A binder for this site on a bacterial dienelactone hydrolase domain-containing protein faced a problem of mixed chemistry. The helices and loops of the target placed aromatic and aliphatic side chains, which favor burial, beside acidic and basic groups, which are costly to strip of water without a polar partner. The binder was a nanobody (VHH) of 118 residues.

Target sequence: MATVILFHSILGLRALERDAAARLRAMGHDVVTPDLFDGQTAASIDEGFALRDRIGWRKLSERAEASVVGQPASAVLGGFSFGAAIASFLWAKRPETSGVLLLHSIVEIPVNARDDVPVQLHLADPDIYEPAEDVAAWRAVAERSPIALEAFSYPGVGHLYTDAALPDYDAEAARLTWGRVERFLGAL

Starting nanobody: QVQLVESGGGLVQAGGSLRLSCAASGSTSSISFMGWYRQAPGKQRDFLAVISSQGGTNYADSVKGRFTISRDNAKNTAYLQMNSLKVEDTAVYYCAARDAVNWLTDYWGQGTQVTVSS

Predicted structure:
């Protein structure tokens, strides 16, 4: 059983995040799904960008920091796309995290990352939002990093392929992803 | 917002060298990747090199061993050292940056012309 803090995609807190939390709670995990957009959601990635920009990084980072107050230092940090970047931001401030779950996006690896901290990454391939050239440069950093990385690529699916409300969705890739996430969290 | 300004382009003889610079300004503390691309007339924009804020690099096969990307995080500047230039390297060279905090936002410079004469 782990405490998992799971940050939403650029589209806001929607059924994707709630369904993911329900799945992980059914395994016995304690899951928190912060709402960084204060009830607002977007119907497209472009709308999500506009919403993020209107709220602004100062407020989003304050909300992210507030969302982990009172949570165990060992809480797993995870997120979908935009939410993965938020998890990374908090990871730098919470080096005792027991694991990091990155869905749909590579992120900066903090210089203070704990030796052998488990990290699981899931990426669409190809992904216009995660260019292969950037992923390759990132992998070079990850190889020099002390983290224990497990990375998966899903060919022929859209960026947010876990989101059943989007045309990106791929049921087989999503099923594989959740099986791998469940195993990752179970081994912590 | 981030603005990118390329410099260092120009005319060079085949076999010569050029060093391109890309200076980023504005809200630059969160830039995670800086990279170089090029576009010859009538062709698609081609990836050349990318460097992360953490020093990871990746190069297109066509320029490996001839081009070197580097980055000065204190100056928010990326560099592309281009050696052993060939006529086929003639193109407009573009700098790009990707923001770690706003992760899906790409920034592009206006481009700088590089012309390699035989």
């Amino acid at each position: 059983m782990a405490t998992v803090i799971l940050f939403h995609s650029i589209l806001g807190l929607r059924a994707l995040e709630r369904d993911a939390a329900a799945r992980l709670r059914a395994m016995g995990h304690d899951v928190v799904t912060p709402d960084l957009f204060d009830g607002q959601t977007a119907a497209s990635i472009d709308e999500g960008f506009a919403l993020r920009d209107r709220i602004g990084w100062r407020k989003l980072s304050e909300r992210a920091e507030a969302s982990v107050v009172g949570q165990p230092a060992s809480a797993v940090l995870g997120g979908f796309s935009f939410g993965a970047a938020i998890a990374s931001f908090l990871w730098a401030k919470r080096p005792e995290t027991s694991g990091v779950l990155l869905l749909h996006s590579i992120v900066e690896i903090p210089v203070n990352a704990r030796d052998d901290v488990p990290v699981q990454l899931h990426l669409a391939d190809p992904d216009i939002y995660e260019p292969a050239e950037d992923v390759a440069a990132w992998r070079a950093v990850a190889e020099r990093s002390p983290i224990a990385l497990e990375a998966f690529s899903y060919p022929g699916v859209g960026h947010l392929y876990t989101d059943a409300a989007l045309p990106d969705y791929d049921a087989e890739a999503a099923r594989l992803t959740w099986g791998r996430v469940e195993r990752f969290l179970g081994a912590l | 917002q981030v603005q990118l300004v390329e410099s260092g382009g120009g005319l060079v003889q085949a076999g010569g060298s050029l060093r391109l610079s890309c200076a980023a300004s504005g809200s630059t503390s969160s830039i995670s990747f800086m990279g170089w691309y090029r576009q010859a007339p009538g062709k698609q924009r081609d990836f050349l090199a990318v460097i992360s804020s953490q020093g990871g690099t990746n190069y297109a096969d066509s320029v490996k061993g001839r081009f070197t990307i580097s980055r000065d995080n204190a100056k928010n500047t990326a560099y592309l050292q281009m050696n052993s230039l060939k006529v086929e390297d003639t193109a407009v060279y573009y700098c790009a940056a990707r923001d770690a905090v706003n992760w899906l936002t790409d920034y592009w410079g206006q481009g700088t012309q590089v012309t390699v004469s035989s």

All structures and binding outcomes described here were computed rather than measured. Residues were numbered sequentially along each chain, not by an antibody scheme. Every change was made in the nanobody and judged against the parent sequence, meaning the best design up to that point.

Trial 1 put arginine in place of Asn102, a CDR3 residue that had hydrogen-bonded to and rested against target Arg52. Predicted affinity increased relative to the parent sequence, and the change was kept. Arg102 held target Arg52 through a backbone hydrogen bond and also reached target Trp57. Laying the long side chain against that indole ring probably outweighed the proximity of the positive charges.

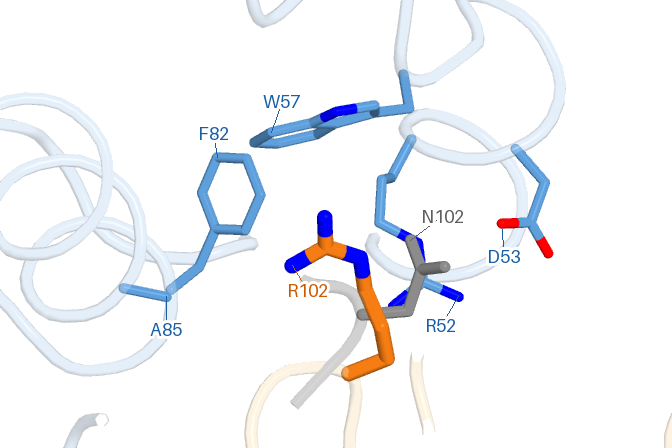
Arginine in place of Asn102 near target Arg52, Asp53 and Trp57, with the old side chain gray, the new one orange and target residues blue. These views use one predicted model apiece and draw its polar contacts as dashes; the text follows the consensus of the predictions, so the two can differ.

Trial 2 put arginine in place of Gln54 in CDR2. The glutamine had hydrogen-bonded to the backbone of target Ile109 and lain against target Glu108 and Val141. The variant's predicted affinity sank far below that of the parent sequence, and it was discarded. Arg54 found no lasting partner, suggesting that a longer, charged side chain could not substitute for a well-placed neutral amide.

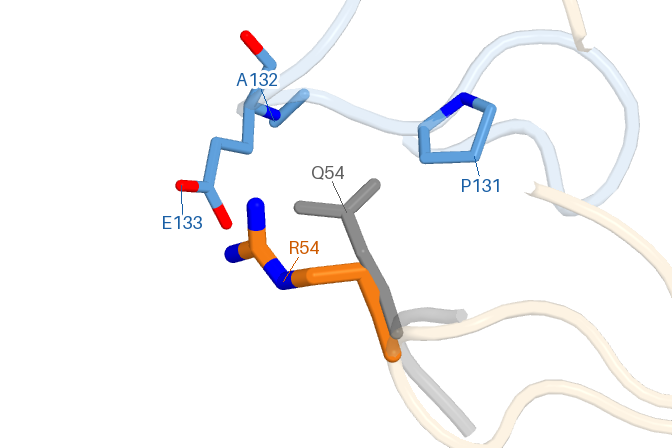
Arginine in place of Gln54, with the old binder laid onto the new pose and target Pro131, Ala132 and Glu133 drawn.

Trial 3 combined glutamate in place of Phe33 (CDR1) with tyrosine in place of Arg98 (CDR3). Phe33 had covered target Ile106 and Asp134, while Arg98 had formed a salt bridge with that aspartate, touched target Pro131 and hydrogen-bonded to the backbone of target Tyr129. The pair seemed to hurt predicted binding severely and was dropped. No reliable pose emerged. Removing a positive partner of Asp134 while adding an acid beside it was a plausible cause, although the changes could not be judged separately.

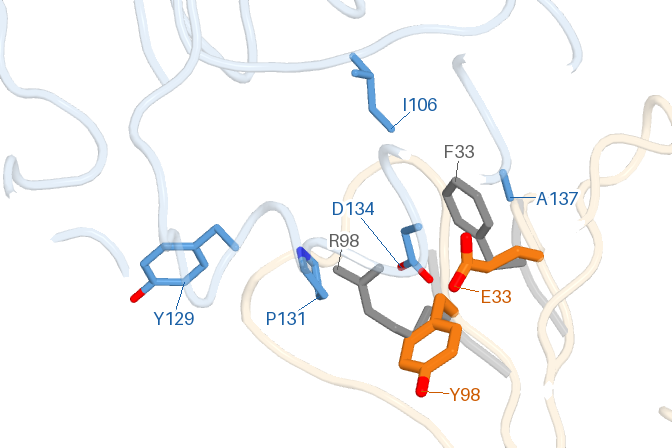
Glutamate in place of Phe33 and tyrosine in place of Arg98, laid onto the earlier pose near target Ile106, Tyr129, Pro131 and Asp134.

Trial 4 introduced tyrosine in place of both Gly55 (CDR2) and Trp103 (CDR3). The glycine had only grazed target Val141 and Arg144, whereas the tryptophan had nestled among target Ile45, Phe49, Ser81, Tyr129 and His159. For this variant, computed affinity was much lower than for the parent sequence, which was retained. The complex could not be modelled with confidence. Crowding at position 55 or a poorly accommodated hydroxyl at position 103 could each have been responsible.

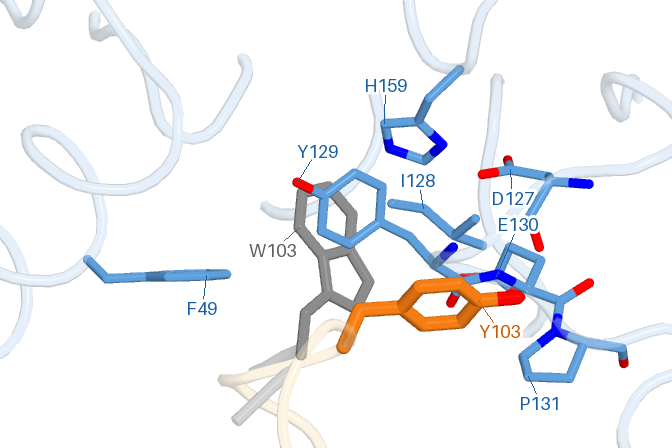
Tyrosine in place of Trp103, laid onto the earlier pose near target Phe49, Tyr129 and His159.

Trial 5 put alanine in place of Asn58, a CDR2 residue that had hydrogen-bonded to the backbone of target Glu133 and lain against target Ala136 and Ala137. The result was predicted to be a better binder and became the parent sequence. Ala58 gave up the hydrogen bond but stayed against both alanines. A methyl group apparently suited this nonpolar helix face, where the amide's bond may not have repaid the cost of shedding water.

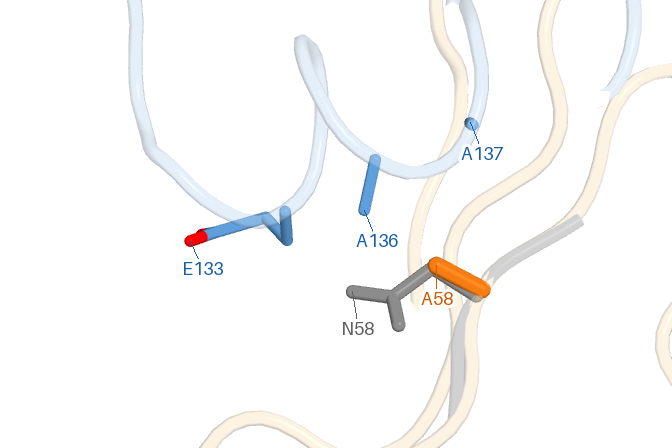
Alanine in place of Asn58 beside target Glu133, Ala136 and Ala137.

Trial 6 made two changes in CDR3, leucine in place of Ala100 and methionine in place of Leu104. Ala100 had made no persistent contact, and Leu104 had leaned on target Phe49 and Tyr129. Predicted affinity rose, and both changes were carried forward. Leu100 reached target Val107, while Met104 kept the same aromatic neighbors. Elsewhere, binder Ser32 gained a hydrogen bond to target Glu108 and binder Trp103 met target Phe82. Binder Arg102 escaped the nearby charge of target Arg52 but lost a salt bridge with target Asp53. Added nonpolar contact and a resettled loop may have helped, but neither change could be credited alone.

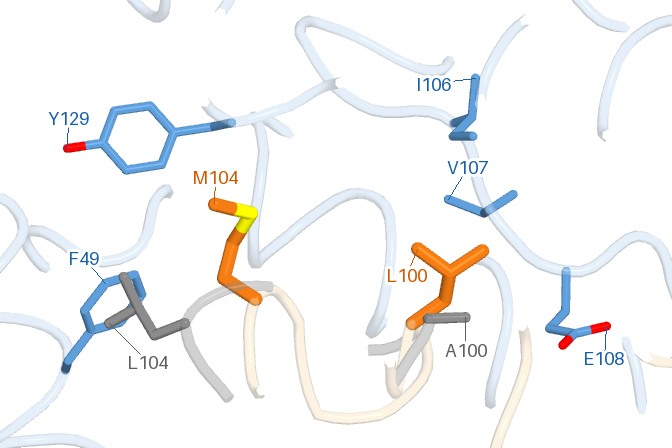
Leucine in place of Ala100 and methionine in place of Leu104, with the old binder laid onto the new pose near target Phe49, Val107 and Tyr129.

Trial 7 put isoleucine in place of Gly56 in CDR2, which had skimmed the target helix at Ala137, Ala140, Val141 and Arg144. The variant's modelled affinity fell far below that of the parent sequence, and it was set aside. Ile56 pressed on target Val141 and Arg144, and some contacts formed elsewhere, but binder Phe33 lost target Ile106 and Asp134, and binder Val50 lost target Glu133. A side chain here probably shifted the nanobody off its seat.

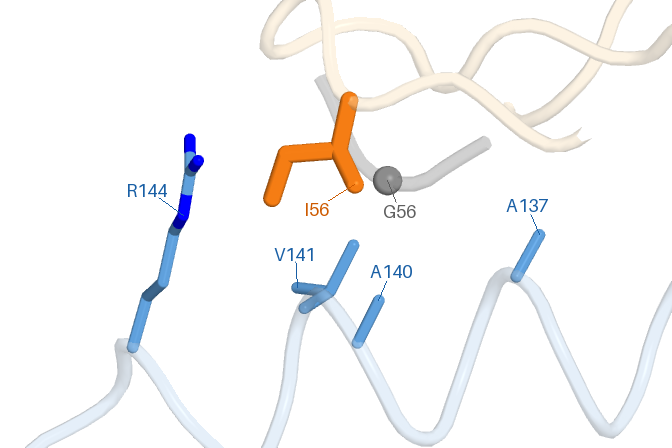
Isoleucine in place of Gly56 beside target Ala137, Ala140, Val141 and Arg144.

Trial 8 put arginine in place of Thr57, a CDR2 residue in only faint contact with target Ala136, Ala137 and Ala140. The change seemed to do little to predicted binding and was not kept. Arg57 merely brushed target Ala137, consistent with a peripheral position where a charge could remain in water.

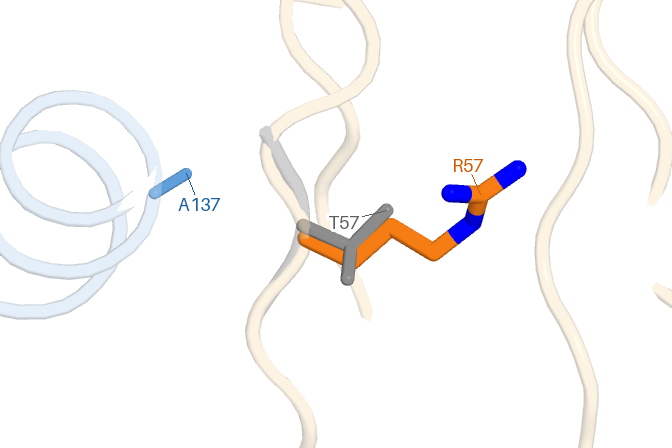
Arginine in place of Thr57 near target Ala137.

Trial 9 put glycine in place of Arg98 in CDR3. The arginine had formed salt bridges with target Glu130 and Asp134 and a hydrogen bond to the backbone of target Tyr129. Computed affinity was far lower than for the parent sequence, which stood. As in trial 3, no dependable pose was found. This time the change was isolated, supporting the inference that the arginine anchored CDR3 on the acidic patch, although glycine may also have loosened the loop.

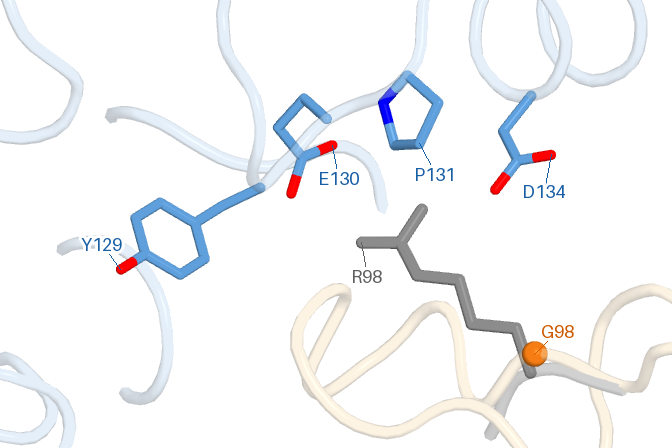
Glycine in place of Arg98, laid onto the earlier pose near target Tyr129, Glu130 and Asp134.

Trial 10 put serine in place of Gly56, the CDR2 residue lying lightly against the target helix from Ala137 to Arg144. This was predicted to be a much poorer binder than the parent sequence and was discarded. Ser56 touched target Ala140 and hydrogen-bonded to target Arg144, yet binder Gln54 lost its bond to target Ile109 and binder Arg102 its bond to target Arg52. Since small polar and bulky nonpolar residues both fared badly, the position probably needed glycine's lack of a side chain or its backbone freedom.

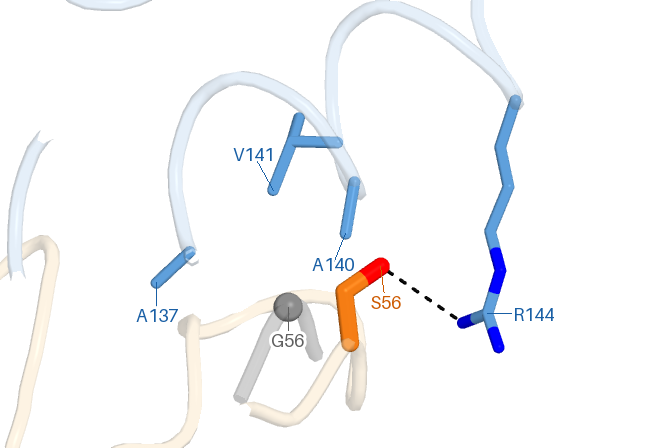
Serine in place of Gly56 beside target Ala137, Ala140, Val141 and Arg144.

Trial 11 put serine in place of Val50, which had rested on target Glu133 from the start of CDR2. Predicted affinity decreased sharply, and the valine was retained. Ser50 hydrogen-bonded to target Asp134 instead, and binder Phe33 picked up target Trp138. These gains apparently did not replace the fit of a branched nonpolar group against the glutamate's carbon chain.

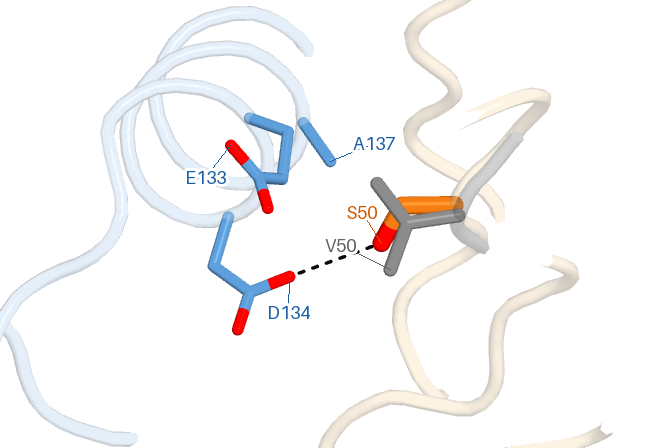
Serine in place of Val50 near target Glu133, Asp134 and Ala137.

Trial 12 put serine in place of Val101, a CDR3 residue that had lain against target Trp57. The variant's predicted affinity stayed about level with that of the parent sequence, and the change was not adopted. Ser101 only grazed target Trp57 and Ala85. The valine's contact probably contributed little, perhaps because binder Arg102 also covered that tryptophan.

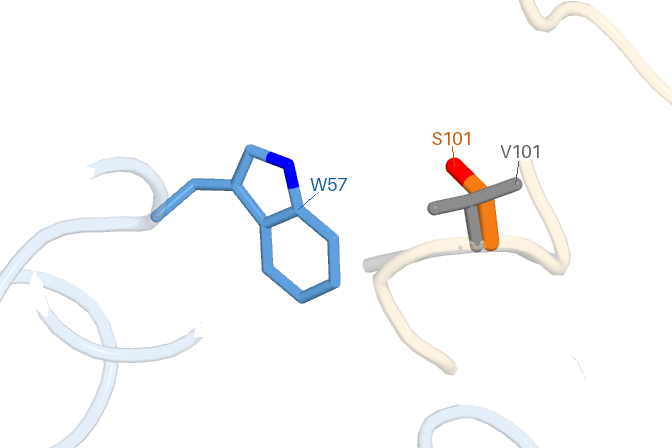
Serine in place of Val101 near target Trp57.

Trial 13 put asparagine in place of Gln54 in CDR2. The glutamine had bonded to the backbone of target Ile109, touched target Val141 and used its own backbone to bond to target Arg144. The change seemed to hurt predicted binding and was rejected. Asn54 kept the contacts with Val141 and Arg144 but not the bond to Ile109, presumably because it was a methylene too short. Together with trial 2, this suggested that both the amide and its reach mattered.

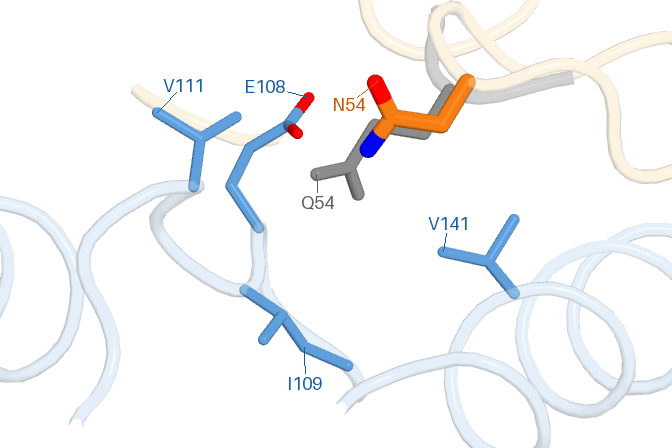
Asparagine in place of Gln54 near target Glu108, Ile109 and Val141.

Trial 14 put phenylalanine in place of Trp103 in CDR3. The tryptophan had filled a pocket lined by target Ile10, Phe49, Ser81, Phe82, Ala85 and His159, with hydrogen bonds to target Ser105 and, through its backbone, target Arg52. Computed affinity was similar to that of the parent sequence, which was left unchanged. Phe103 lost Ala85, His159 and Ser105 but kept the rest, so aromatic filling of the pocket probably mattered more than the indole's hydrogen bond.

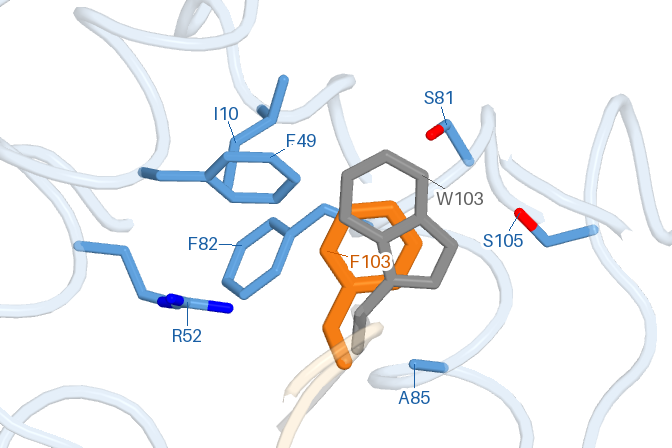
Phenylalanine in place of Trp103 among target Ile10, Phe49, Ser81, Phe82 and Ser105.

Trial 15 combined glutamine in place of Gly55 (CDR2) with tyrosine in place of Leu100 (CDR3). The glycine had scarcely reached target Arg144, and the leucine had leaned on target Val107. The variant was predicted to be a better binder and became the parent sequence. Gln55 remained marginal, whereas Tyr100 lay against target Ile106, Glu130 and Asp134 and hydrogen-bonded to Asp134 and the backbone of target Tyr129. Binder Arg98 gave up its links to Tyr129 and Glu130, and binder Val101 left target Trp57, while framework Tyr37 met target Glu133. A ring bearing a hydroxyl plausibly suited this partly nonpolar, partly acidic patch, although the tyrosine was never tested alone.

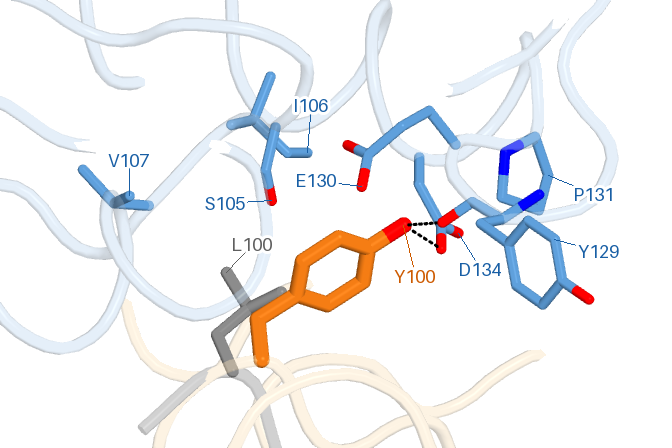
Tyrosine in place of Leu100 among target Ile106, Tyr129, Glu130 and Asp134.

Trial 16 put leucine in place of Phe33, the CDR1 residue spanning target Ile106, Asp134 and Ala137. Predicted affinity decreased, and the phenylalanine was retained. Leu33 touched only Asp134, and binder Tyr37 no longer lay against target Glu133. The smaller side chain probably could not bridge the target's loop and helix as the flat ring had.

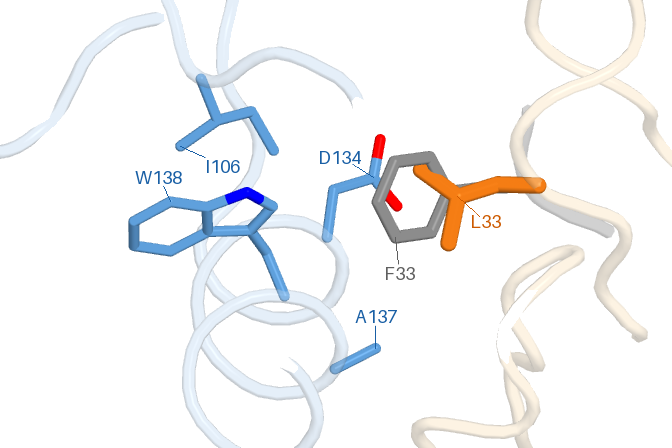
Leucine in place of Phe33 near target Ile106, Asp134 and Ala137.

The best design overall was that of trial 15, which carried Gln55, Ala58, Tyr100, Arg102 and Met104. It was predicted to bind far better than the starting nanobody, with a confidently modelled interface.

Final nanobody: QVQLVESGGGLVQAGGSLRLSCAASGSTSSISFMGWYRQAPGKQRDFLAVISSQQGTAYADSVKGRFTISRDNAKNTAYLQMNSLKVEDTAVYYCAARDYVRWMTDYWGQGTQVTVSS

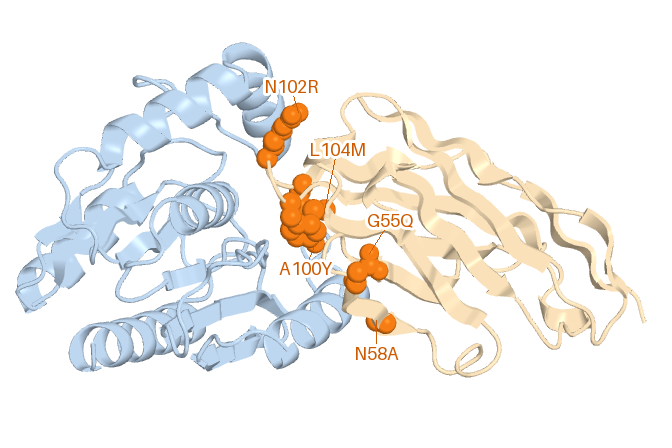
The final complex, with the target pale blue, the binder pale orange and side chains that differ from the start shown as orange spheres.

Taken together, the predictions favored a binder that surrounded target Asp134 with arginine at position 98 for charge pairing, phenylalanine at 33 for cover and, less certainly, tyrosine at 100 for both packing and hydrogen bonding. They accepted tryptophan or phenylalanine at 103 in the pocket by target Phe49 and Phe82, and preferred arginine at 102 against target Trp57. In CDR2 they favored valine at 50 against target Glu133, glutamine at 54 to reach the backbone of target Ile109, glycine at 56 and alanine at 58 along the target helix. Serines 32 and 53 of the binder bonded to target Glu108 but were never varied, and positions 57 and 101 tolerated the changes tried. The predictions argued against removing Arg98, shrinking Phe33, replacing Gln54, adding a side chain at 56, or trading the nonpolar fit of Val50 for a hydrogen bond.